# A nanobody against the terminal segments of TsaE

The nanobody covers a surface of TsaE where the N-terminal strand and the helix after it lie alongside the last helix and the C-terminal tail. TsaE, here from Pseudomonadota, is a bacterial protein involved in making the tRNA modification threonylcarbamoyladenosine.

Target sequence: MSESLTINTNNLSDFKHTVELIATACSASVRIIFLSGELGAGKTEFARSWLRQRGIQGQIKSPSFSMVESYLDHDGQAIHHMDLYRINAVSEIRCLGLEDYIDDQLIIEWANKGIAELITCDLSITITPRGSDGRTLHLESKNNAVIEEIRNTLHHRSA

Starting nanobody: EVQLQASGGGLVQAGGSLRLSCAASRSIESFYAMGWYRQAPGKQRELVASILRLGGEIYPDSVKGRFAISRDNAENTVYLQMNSLKPEDTAVYYCNTVDEDDNEFWGQGTQVTVSS

Modelled complex:
Amino acid sequence: MSESLTINTNNLSDFKHTVELIATACSASVRIIFLSGELGAGKTEFARSWLRQRGIQGQIKSPSFSMVESYLDHDGQAIHHMDLYRINAVSEIRCLGLEDYIDDQLIIEWANKGIAELITCDLSITITPRGSDGRTLHLESKNNAVIEEIRNTLHHRSA
Amino acid sequence: EVQLQASGGGLVQAGGSLRLSCAASRSIESFYAMGWYRQAPGKQRELVASILRLGGEIYPDSVKGRFAISRDNAENTVYLQMNSLKPEDTAVYYCNTVDEDDNEFWGQGTQVTVSS
Repeated sequence: MSESLTINTNNLSDFKHTVELIATACSASVRIIFLSGELGAGKTEFARSWLRQRGIQGQIKSPSFSMVESYLDHDGQAIHHMDLYRINAVSEIRCLGLEDYIDDQLIIEWANKGIAELITCDLSITITPRGSDGRTLHLESKNNAVIEEIRNTLHHRSA
Repeated sequence: EVQLQASGGGLVQAGGSLRLSCAASRSIESFYAMGWYRQAPGKQRELVASILRLGGEIYPDSVKGRFAISRDNAENTVYLQMNSLKPEDTAVYYCNTVDEDDNEFWGQGTQVTVSS
């Protein structure tokens, strides 16, 4: 039974801060993250804010053309940012060599391209517009503890 | 020390609306978060709405689209507008705050009863 949470944000600053808190709430066991939403909804900005929270400094490149960009956090753990926008079939996902990434942290944009047939996410996030400058984040996880920890961290700033 | 006074509960028919109020004993402008929890008999207390200092709002899906949290800094008050109420919304509702120093405070509960 999956649990879910809705978070409304009013502007970009609020969005970035919210993502940093979500990332803070997520332990190392939250490895695979699916990001969904229309073009321009904020998926790449979500990924950037998450990477910054994990200590990634310097250039964070969009993986739109490379499909995968990889980083090492401050503890030396690998994080891979994937963008499946250009994928037209599940077989193309298999060609990316998922076995090279599956044991690390993965943040996957456009996960509705069939990657769920190959791997299960720990956290799924759908981003939709809200008013002129805001976004709504709809979070789902099959592990209720993930959603509970996020909810508590957002309200209390700590677990 | 912050004192929180919750009010606005009552009996309402399914589909109806209620508005809860939570008045704080001091300025709420610098508080990090204010929110509402509820607890039904035999259930754990759950957060049903939170509003953050920067204005972000948090809702579990059970109340999404039906409940709306808001704050009025001039009146040091937080509100919970509850629409399209269902019998499963029957609970004692508690106001909660987290101040600028991460101290947590609780108000007394107010009963909400939704009849079918």

Residues are numbered sequentially along each chain, not by an antibody scheme. Every structure and binding verdict here comes from computation, and none from experiment. Each variant is made from the template, the best design so far, and mutations always refer to the nanobody.

## The CDR loops and the target's helices

We begin with L52F+G55A+V98K. In CDR2, Leu52 grazes target Leu154 and the Gly55 backbone hydrogen-bonds to target Asn10, while Val98 in CDR3 rests on target His156. Relative to the template, the mutations greatly weaken the predicted association. No reliable complex emerges. All three side chains grow, so crowding is plausible, though we cannot say where.

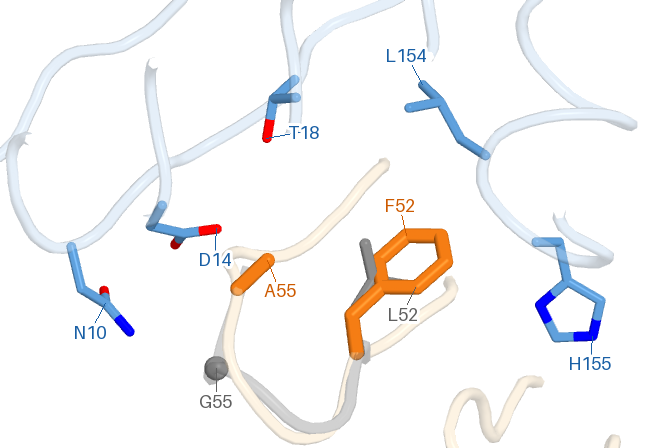
G55A and L52F on the template's pose near target Asn10 and Leu154, with old side chains gray, new ones orange and target residues blue. In every panel, a dashed line is a polar contact in that particular model; only those that persist from model to model count as bonds in the text.

Next is Y32L+A33R+S50R. Tyr32 in CDR1 lies along target residues 154 to 157 and hydrogen-bonds to the Leu154 backbone. Ala33 and Ser50 both touch target His155, the serine through a hydrogen bond. The predicted effect is that binding gets much weaker. The model finds no dependable placement, perhaps because two arginines cannot fit where small residues flank the histidine.

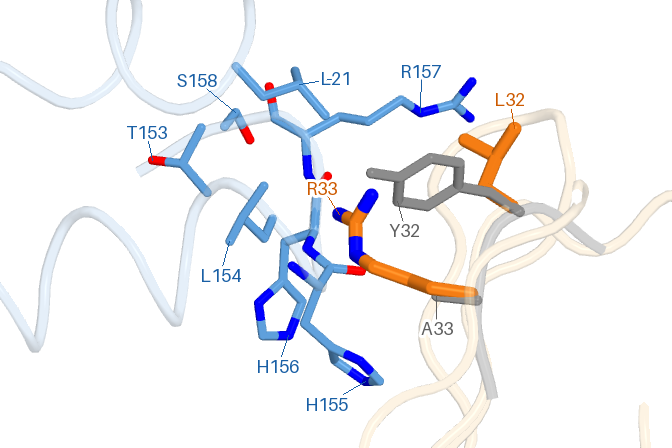
Y32L and A33R on the template's pose, beside target Leu154, His155 and His156.

G35D+D99R alters two marginal contacts, Gly35 with target His155 and Asp99 with target Arg157. Set against the template, its predicted binding is far inferior. The docking is uncertain. Asp35 may bury a charge, and Arg99 may repel the target's arginine.

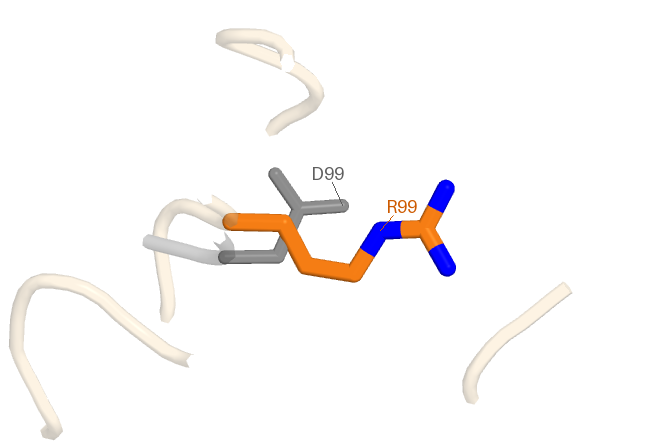
D99R on the template's pose, with no target residue close enough to draw.

L54K+G55L changes the tip of CDR2, where Leu54 brushes target Asn10, Asp14 and His17, and Gly55 makes its backbone bond to Asn10. The modelled association weakens sharply. Leu55 packs against target Asp14 and His17, but the Asn10 bond disappears, and Lys54 forms no salt bridge to Asp14. Leu52 takes over packing on target Leu154 from Tyr32, and Asp102 loses its salt bridge to target Arg157. The turn may need glycine's backbone freedom to seat the loop.

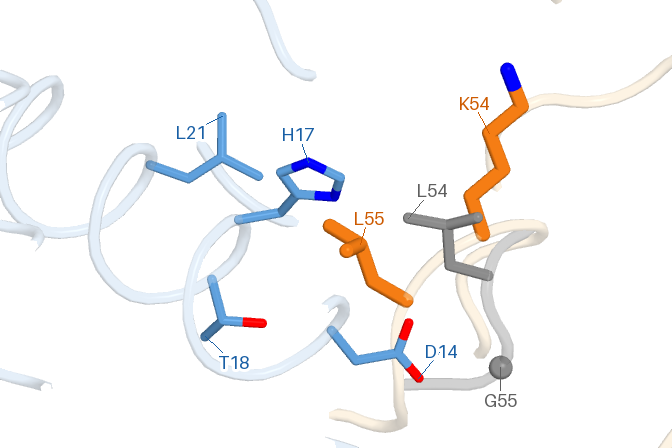
G55L and L54K near target Asp14, His17 and Thr18, with the old binder laid onto the new pose.

S50W+I58L+E100V replaces Ser50, bonded to target His155; Ile58, packed on target Leu5 and Leu154; and Glu100, at the fringe of target Arg157. Binding is expected to get much weaker. No convincing pose is found. Tryptophan is my first suspect, since it puts a large ring in place of a hydroxyl that engages the histidine.

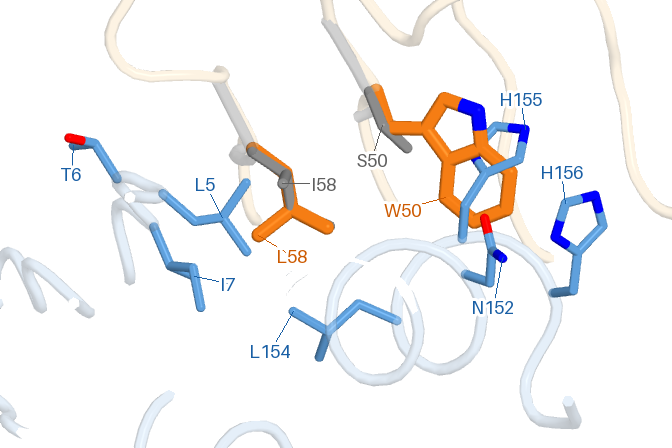
I58L and S50W on the template's pose, near target Leu5, Leu154 and His155.

L52I+V98D revisits the light contact of Leu52 with target Leu154 and the packing of Val98 on target His156. This variant proves far inferior in predicted binding, and its position on the target is unresolved. Position 98 has now carried either charge in a losing variant, suggesting a preference for nonpolar packing, although Leu52 changes both times too.

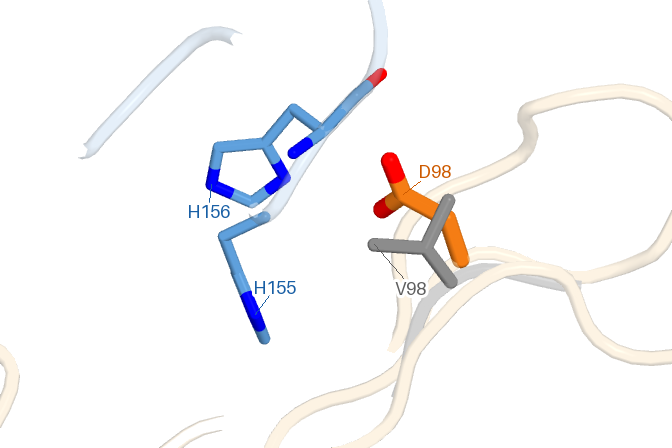
V98D beside target His155 and His156.

## The N-terminal strand and the C-terminal tail

L54D+G56A+E57N lies wholly in CDR2. Leu54 and Gly56 skim the target around Asn10 and Asp14. Glu57 pairs its backbone with target Asn8 and forms a salt bridge to target Arg130. The mutations strengthen the predicted association, and this variant becomes the template.

Asn57 keeps the backbone pairing and trades the salt bridge for another hydrogen bond to Asn8, while Ala56 just reaches target Thr18. Glu100 gains a salt bridge to target Arg157, and Tyr32 stops packing on target Leu154. Asp54 sits near the like charge of target Asp14, so the contacts explain the gain only partly.

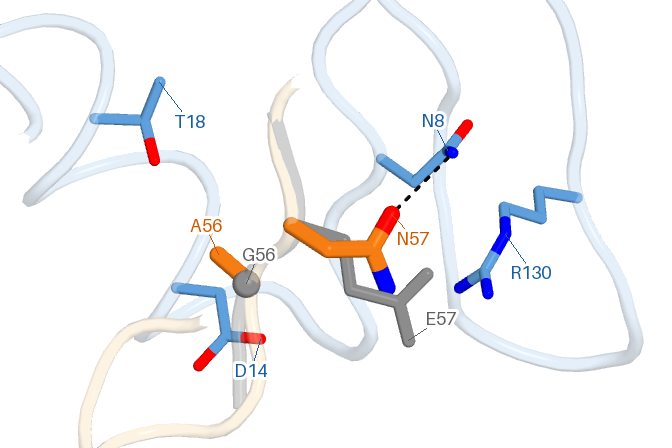
E57N and G56A among target Asn8, Asp14, Thr18 and Arg130.

Y32L+D54P+D102A removes Tyr32, which bonds to the target's Leu154 backbone and lies on His155 and Arg157, along with Asp54 near target Asp14 and Asp102 at the edge of the tail. The result is that predicted binding becomes far weaker. Leu32 contacts target Ser158 and Ala159, and Leu52 packs on target Leu154 and Ser158. However, Pro54 hardly meets the target, Ala102 makes no lasting contact, and the Glu100 salt bridge is gone. Proline may strain the turn, or the loss of acidic groups may matter.

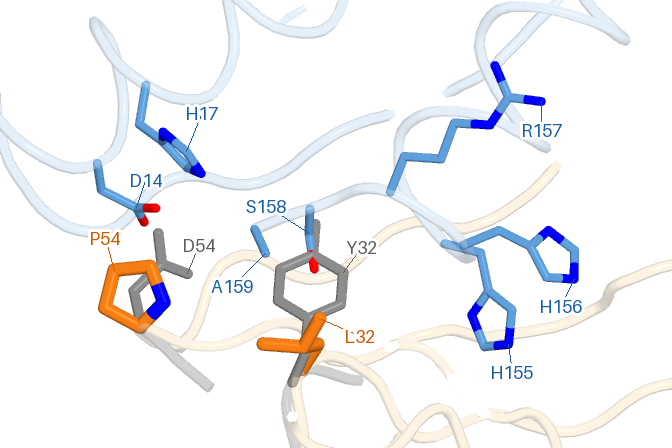
Y32L and D54P with target Asp14, His17 and residues 155 to 159.

A33S+E100D is chemically modest. Ala33 packs on target His155, and Glu100 holds target Arg157 by a salt bridge and a backbone hydrogen bond. Against the template, computed binding is far inferior. No trustworthy complex forms. A shorter acid might miss the arginine in this setting, but there are no contacts to check that against.

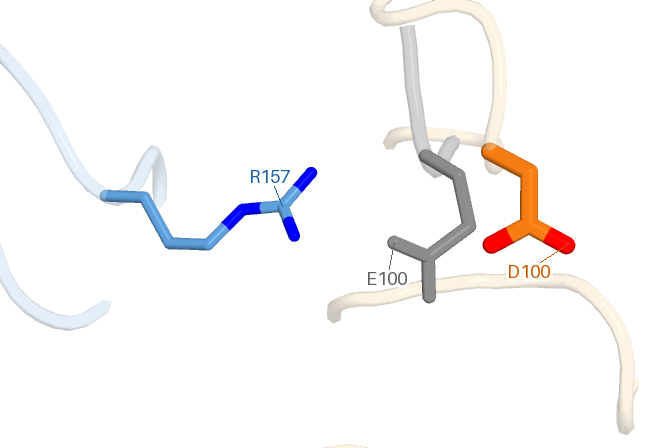
E100D on the template's pose, beside target Arg157.

N96S+E100L+D101N changes CDR3, where Asn96 hydrogen-bonds to target His155, Glu100 holds target Arg157, and Asp101 lies just within reach of that arginine. The predicted association falls steeply, leaving no well-defined pose. Serine may be too short to reach the histidine, and two negative charges vanish near the arginine.

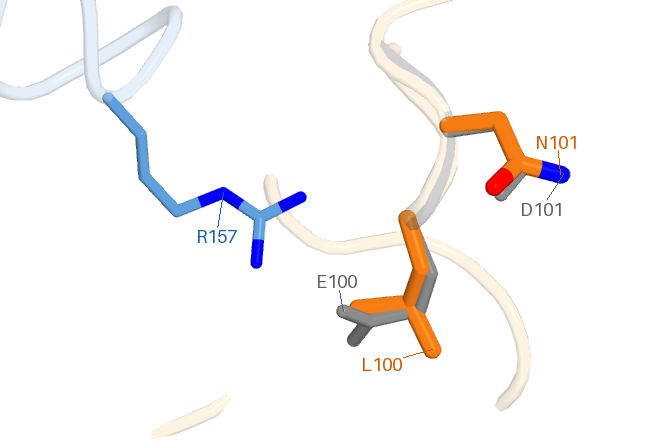
E100L and D101N on the template's pose, near target Arg157.

A33S+N57E+D102E involves all three CDRs. Ala33 rests on target His155, Asn57 bonds to target Asn8, and Asp102 lightly touches target His156, Arg157 and Ser158. Binding is expected to get stronger, and these mutations are carried into the template.

Ser33 keeps the packing and adds hydrogen bonds to both the side chain and backbone of target His155. Glu57 restores the salt bridge to target Arg130, while Glu102 stays peripheral. The new bonds plausibly outweigh those that framework Asp61 loses to target Thr6 and His138. Evidently A33S is tolerated in this company, and the earlier gain can be built on without Asn57.

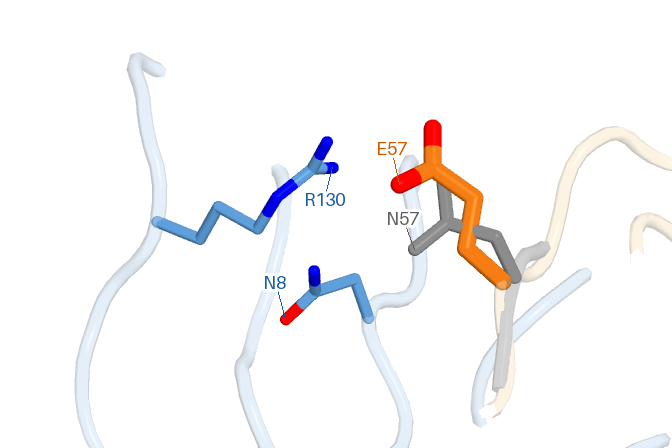
N57E with target Asn8 and Arg130.

## CDR1 and its neighbors around target His155

Y32N+S33K+I58T replaces Tyr32 along the target's tail, Ser33 with its bonds to target His155, and Ile58 against target Leu5, Ile7 and Leu154. Set beside the template, the variant is predicted to bind far less well. The model cannot place it with confidence. Lysine, like arginine earlier, is probably too long for position 33, and threonine offers less to the hydrophobic patch.

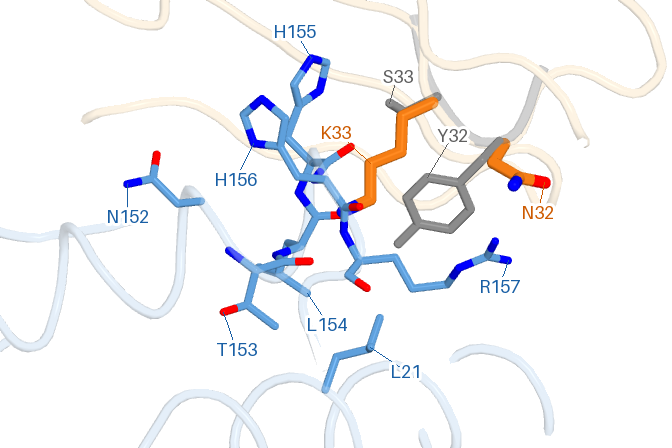
Y32N and S33K on the template's pose, near target Leu154 to Arg157.

Y32L+Y59R changes the same tyrosine together with Tyr59, whose backbone pairs with target Thr6. The modelled association weakens greatly, and no credible docking remains. Leu32 has now appeared in three losing variants, never alone. Arginine could in principle keep the backbone bond, so any harm at 59 may come from losing the ring's support of the strand.

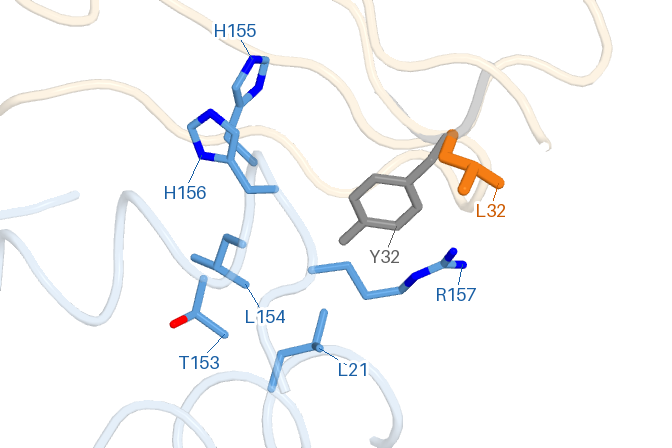
Y32L on the template's pose, beside target Leu154, His155 and Arg157.

S33D+Y59Q+E104S alters three hydrogen-bonding residues: Ser33 to target His155, Tyr59 to target Thr6, and Glu104 to target His156. The expected effect is that binding gets much weaker. The complex is again ill-defined. Aspartate may be costly to bury at 33, and Ser104 probably cannot span the gap to His156.

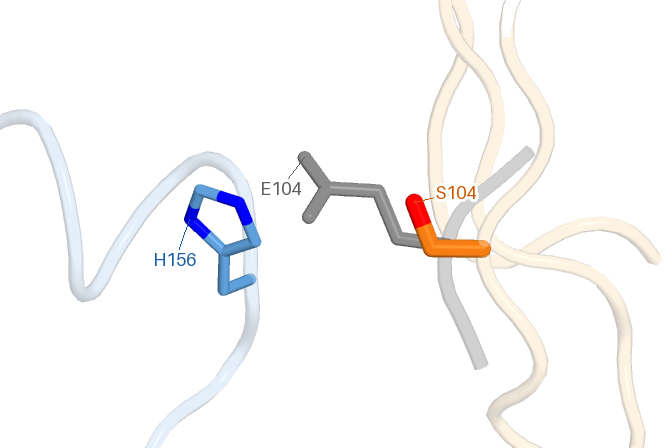
E104S on the template's pose, near target His156.

Y32S+E100D shortens two side chains. Tyr32 bonds to the target's Leu154 backbone and covers His155 through Arg157, while Glu100 makes the salt bridge to that arginine. Predicted binding is superior to the template's, and the variant takes its place.

The Ser32 backbone hydrogen-bonds to target Ser158, and both new residues pack on target Ala159. Leu52 settles onto target Leu154 and Ser158, and Asp54 packs against target Asp14. Removing the ring may let the tail lie differently, making the salt bridge dispensable. Yet Leu32 made similar contacts in a losing variant, and E100D lost earlier alongside A33S, so the combination seems to matter and the contacts do not fully explain why.

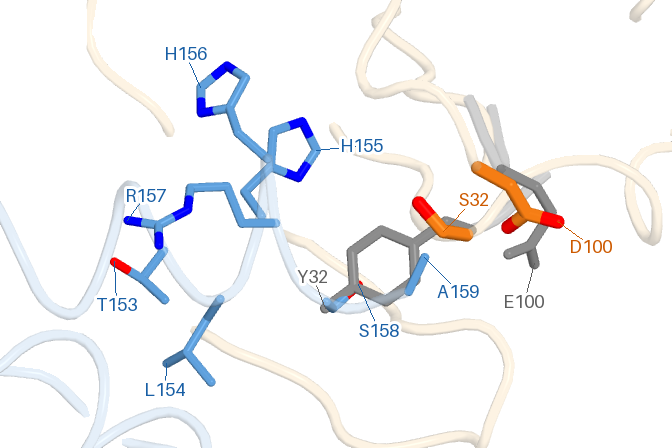
Y32S and E100D along target residues 153 to 159.

## Side chains around target Leu154

G35L+L52H changes Gly35, which only brushes target His155, and Leu52, now packed on target Leu154 and Ser158. Relative to the template, the predicted association is much weaker. The nanobody docks elsewhere, with Leu35 on target Glu92 and His52 on target Arg86. As with aspartate earlier, a side chain at 35 may take up room that the histidine needs, though the loss of Leu52 could also be responsible.

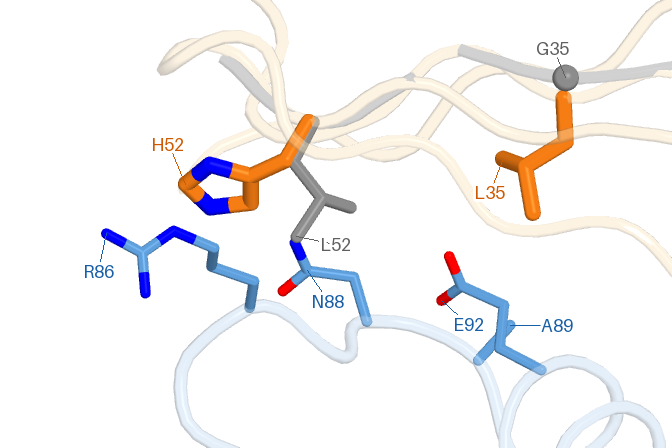
L52H and G35L near target Arg86 and Glu92, with the old binder laid onto the new pose.

S33G+D54F+A56R removes Ser33, bonded to target His155; Asp54, which touches target Asp14 and hydrogen-bonds to His17; and Ala56, which skims the target from Asn8 to Thr18. Binding is expected to drop sharply. No pose is well supported. Glycine has no hydroxyl for the histidine, and two bulky residues probably crowd the CDR2 turn.

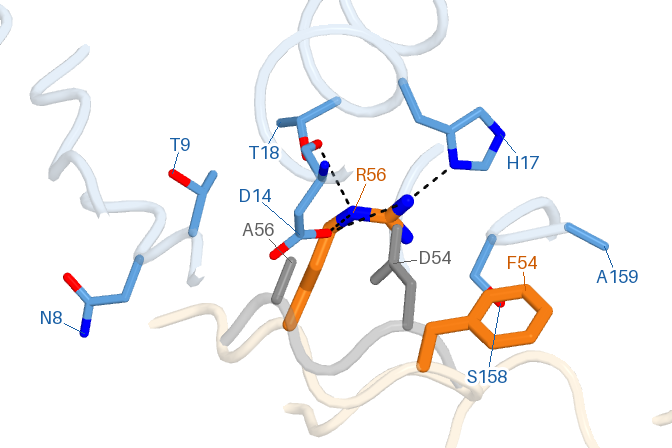
A56R and D54F on the template's pose, near target Asn8, Asp14, His17 and Thr18.

In I58A+V98I, the old Ile58 packs on target Leu5, Ile7 and Leu154, and Val98 on target His155 and His156. Its computed binding is far inferior to the template's. Ala58 scarcely reaches the hydrophobic patch, which probably leaves a cavity. Ile98 keeps both histidine contacts, but Ser33 loses a hydrogen bond to target His155 and Glu102 comes off target Arg157, so the extra bulk may contribute too.

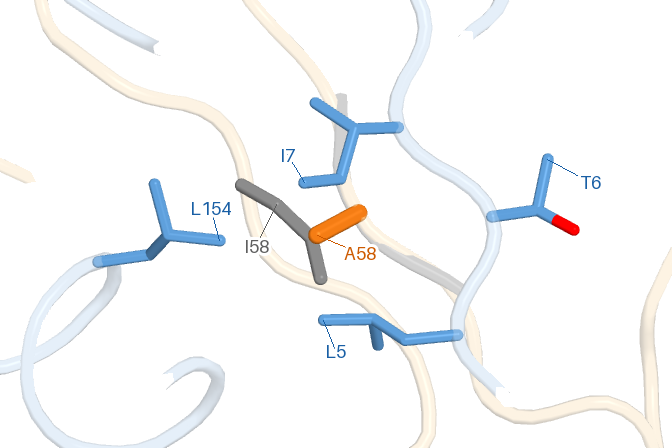
I58A with target Leu5, Thr6, Ile7 and Leu154.

## What this surface wants from a binder

The best design is the template left by Y32S+E100D. It carries Y32S+A33S+L54D+G56A+E100D+D102E relative to the start, has a confidently modelled interface, and is predicted to bind far better.

Final nanobody: EVQLQASGGGLVQAGGSLRLSCAASRSIESFSSMGWYRQAPGKQRELVASILRDGAEIYPDSVKGRFAISRDNAENTVYLQMNSLKPEDTAVYYCNTVDDDENEFWGQGTQVTVSS

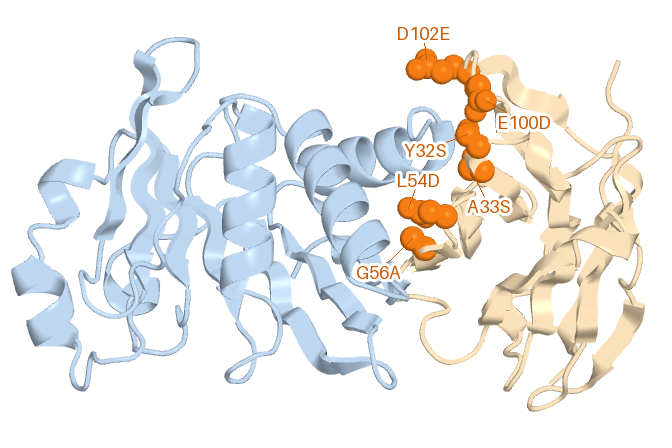
The final complex, with the target pale blue, the nanobody pale orange and side chains that differ from the start as orange spheres.

No mutation is tested alone, so these preferences are inferences from combinations. The predictions favor a close-fitting pocket for target His155, with small hydrogen-bonding side chains at Ser33, Ser50 and Asn96, and packing from Tyr37, Leu47 and Val98. Glu104 bonds to the neighboring target His156.

They also favor pairing the backbones of Glu57 and Tyr59 with the target's N-terminal strand, supported by Asp61 and by the Glu57 salt bridge to target Arg130. Ile58 and Leu52 supply aliphatic cover for the patch around target Leu154. At the CDR2 turn, the preferred set is Asp54, Gly55 and Ala56, despite the nearby target Asp14. The tail is best met by small Ser32 together with acidic Asp100 and Glu102.

The changes to avoid, by these predictions, are large or charged side chains around target His155, replacement of Gly35 or Gly55, bulk in the CDR2 turn, and a smaller residue at position 58.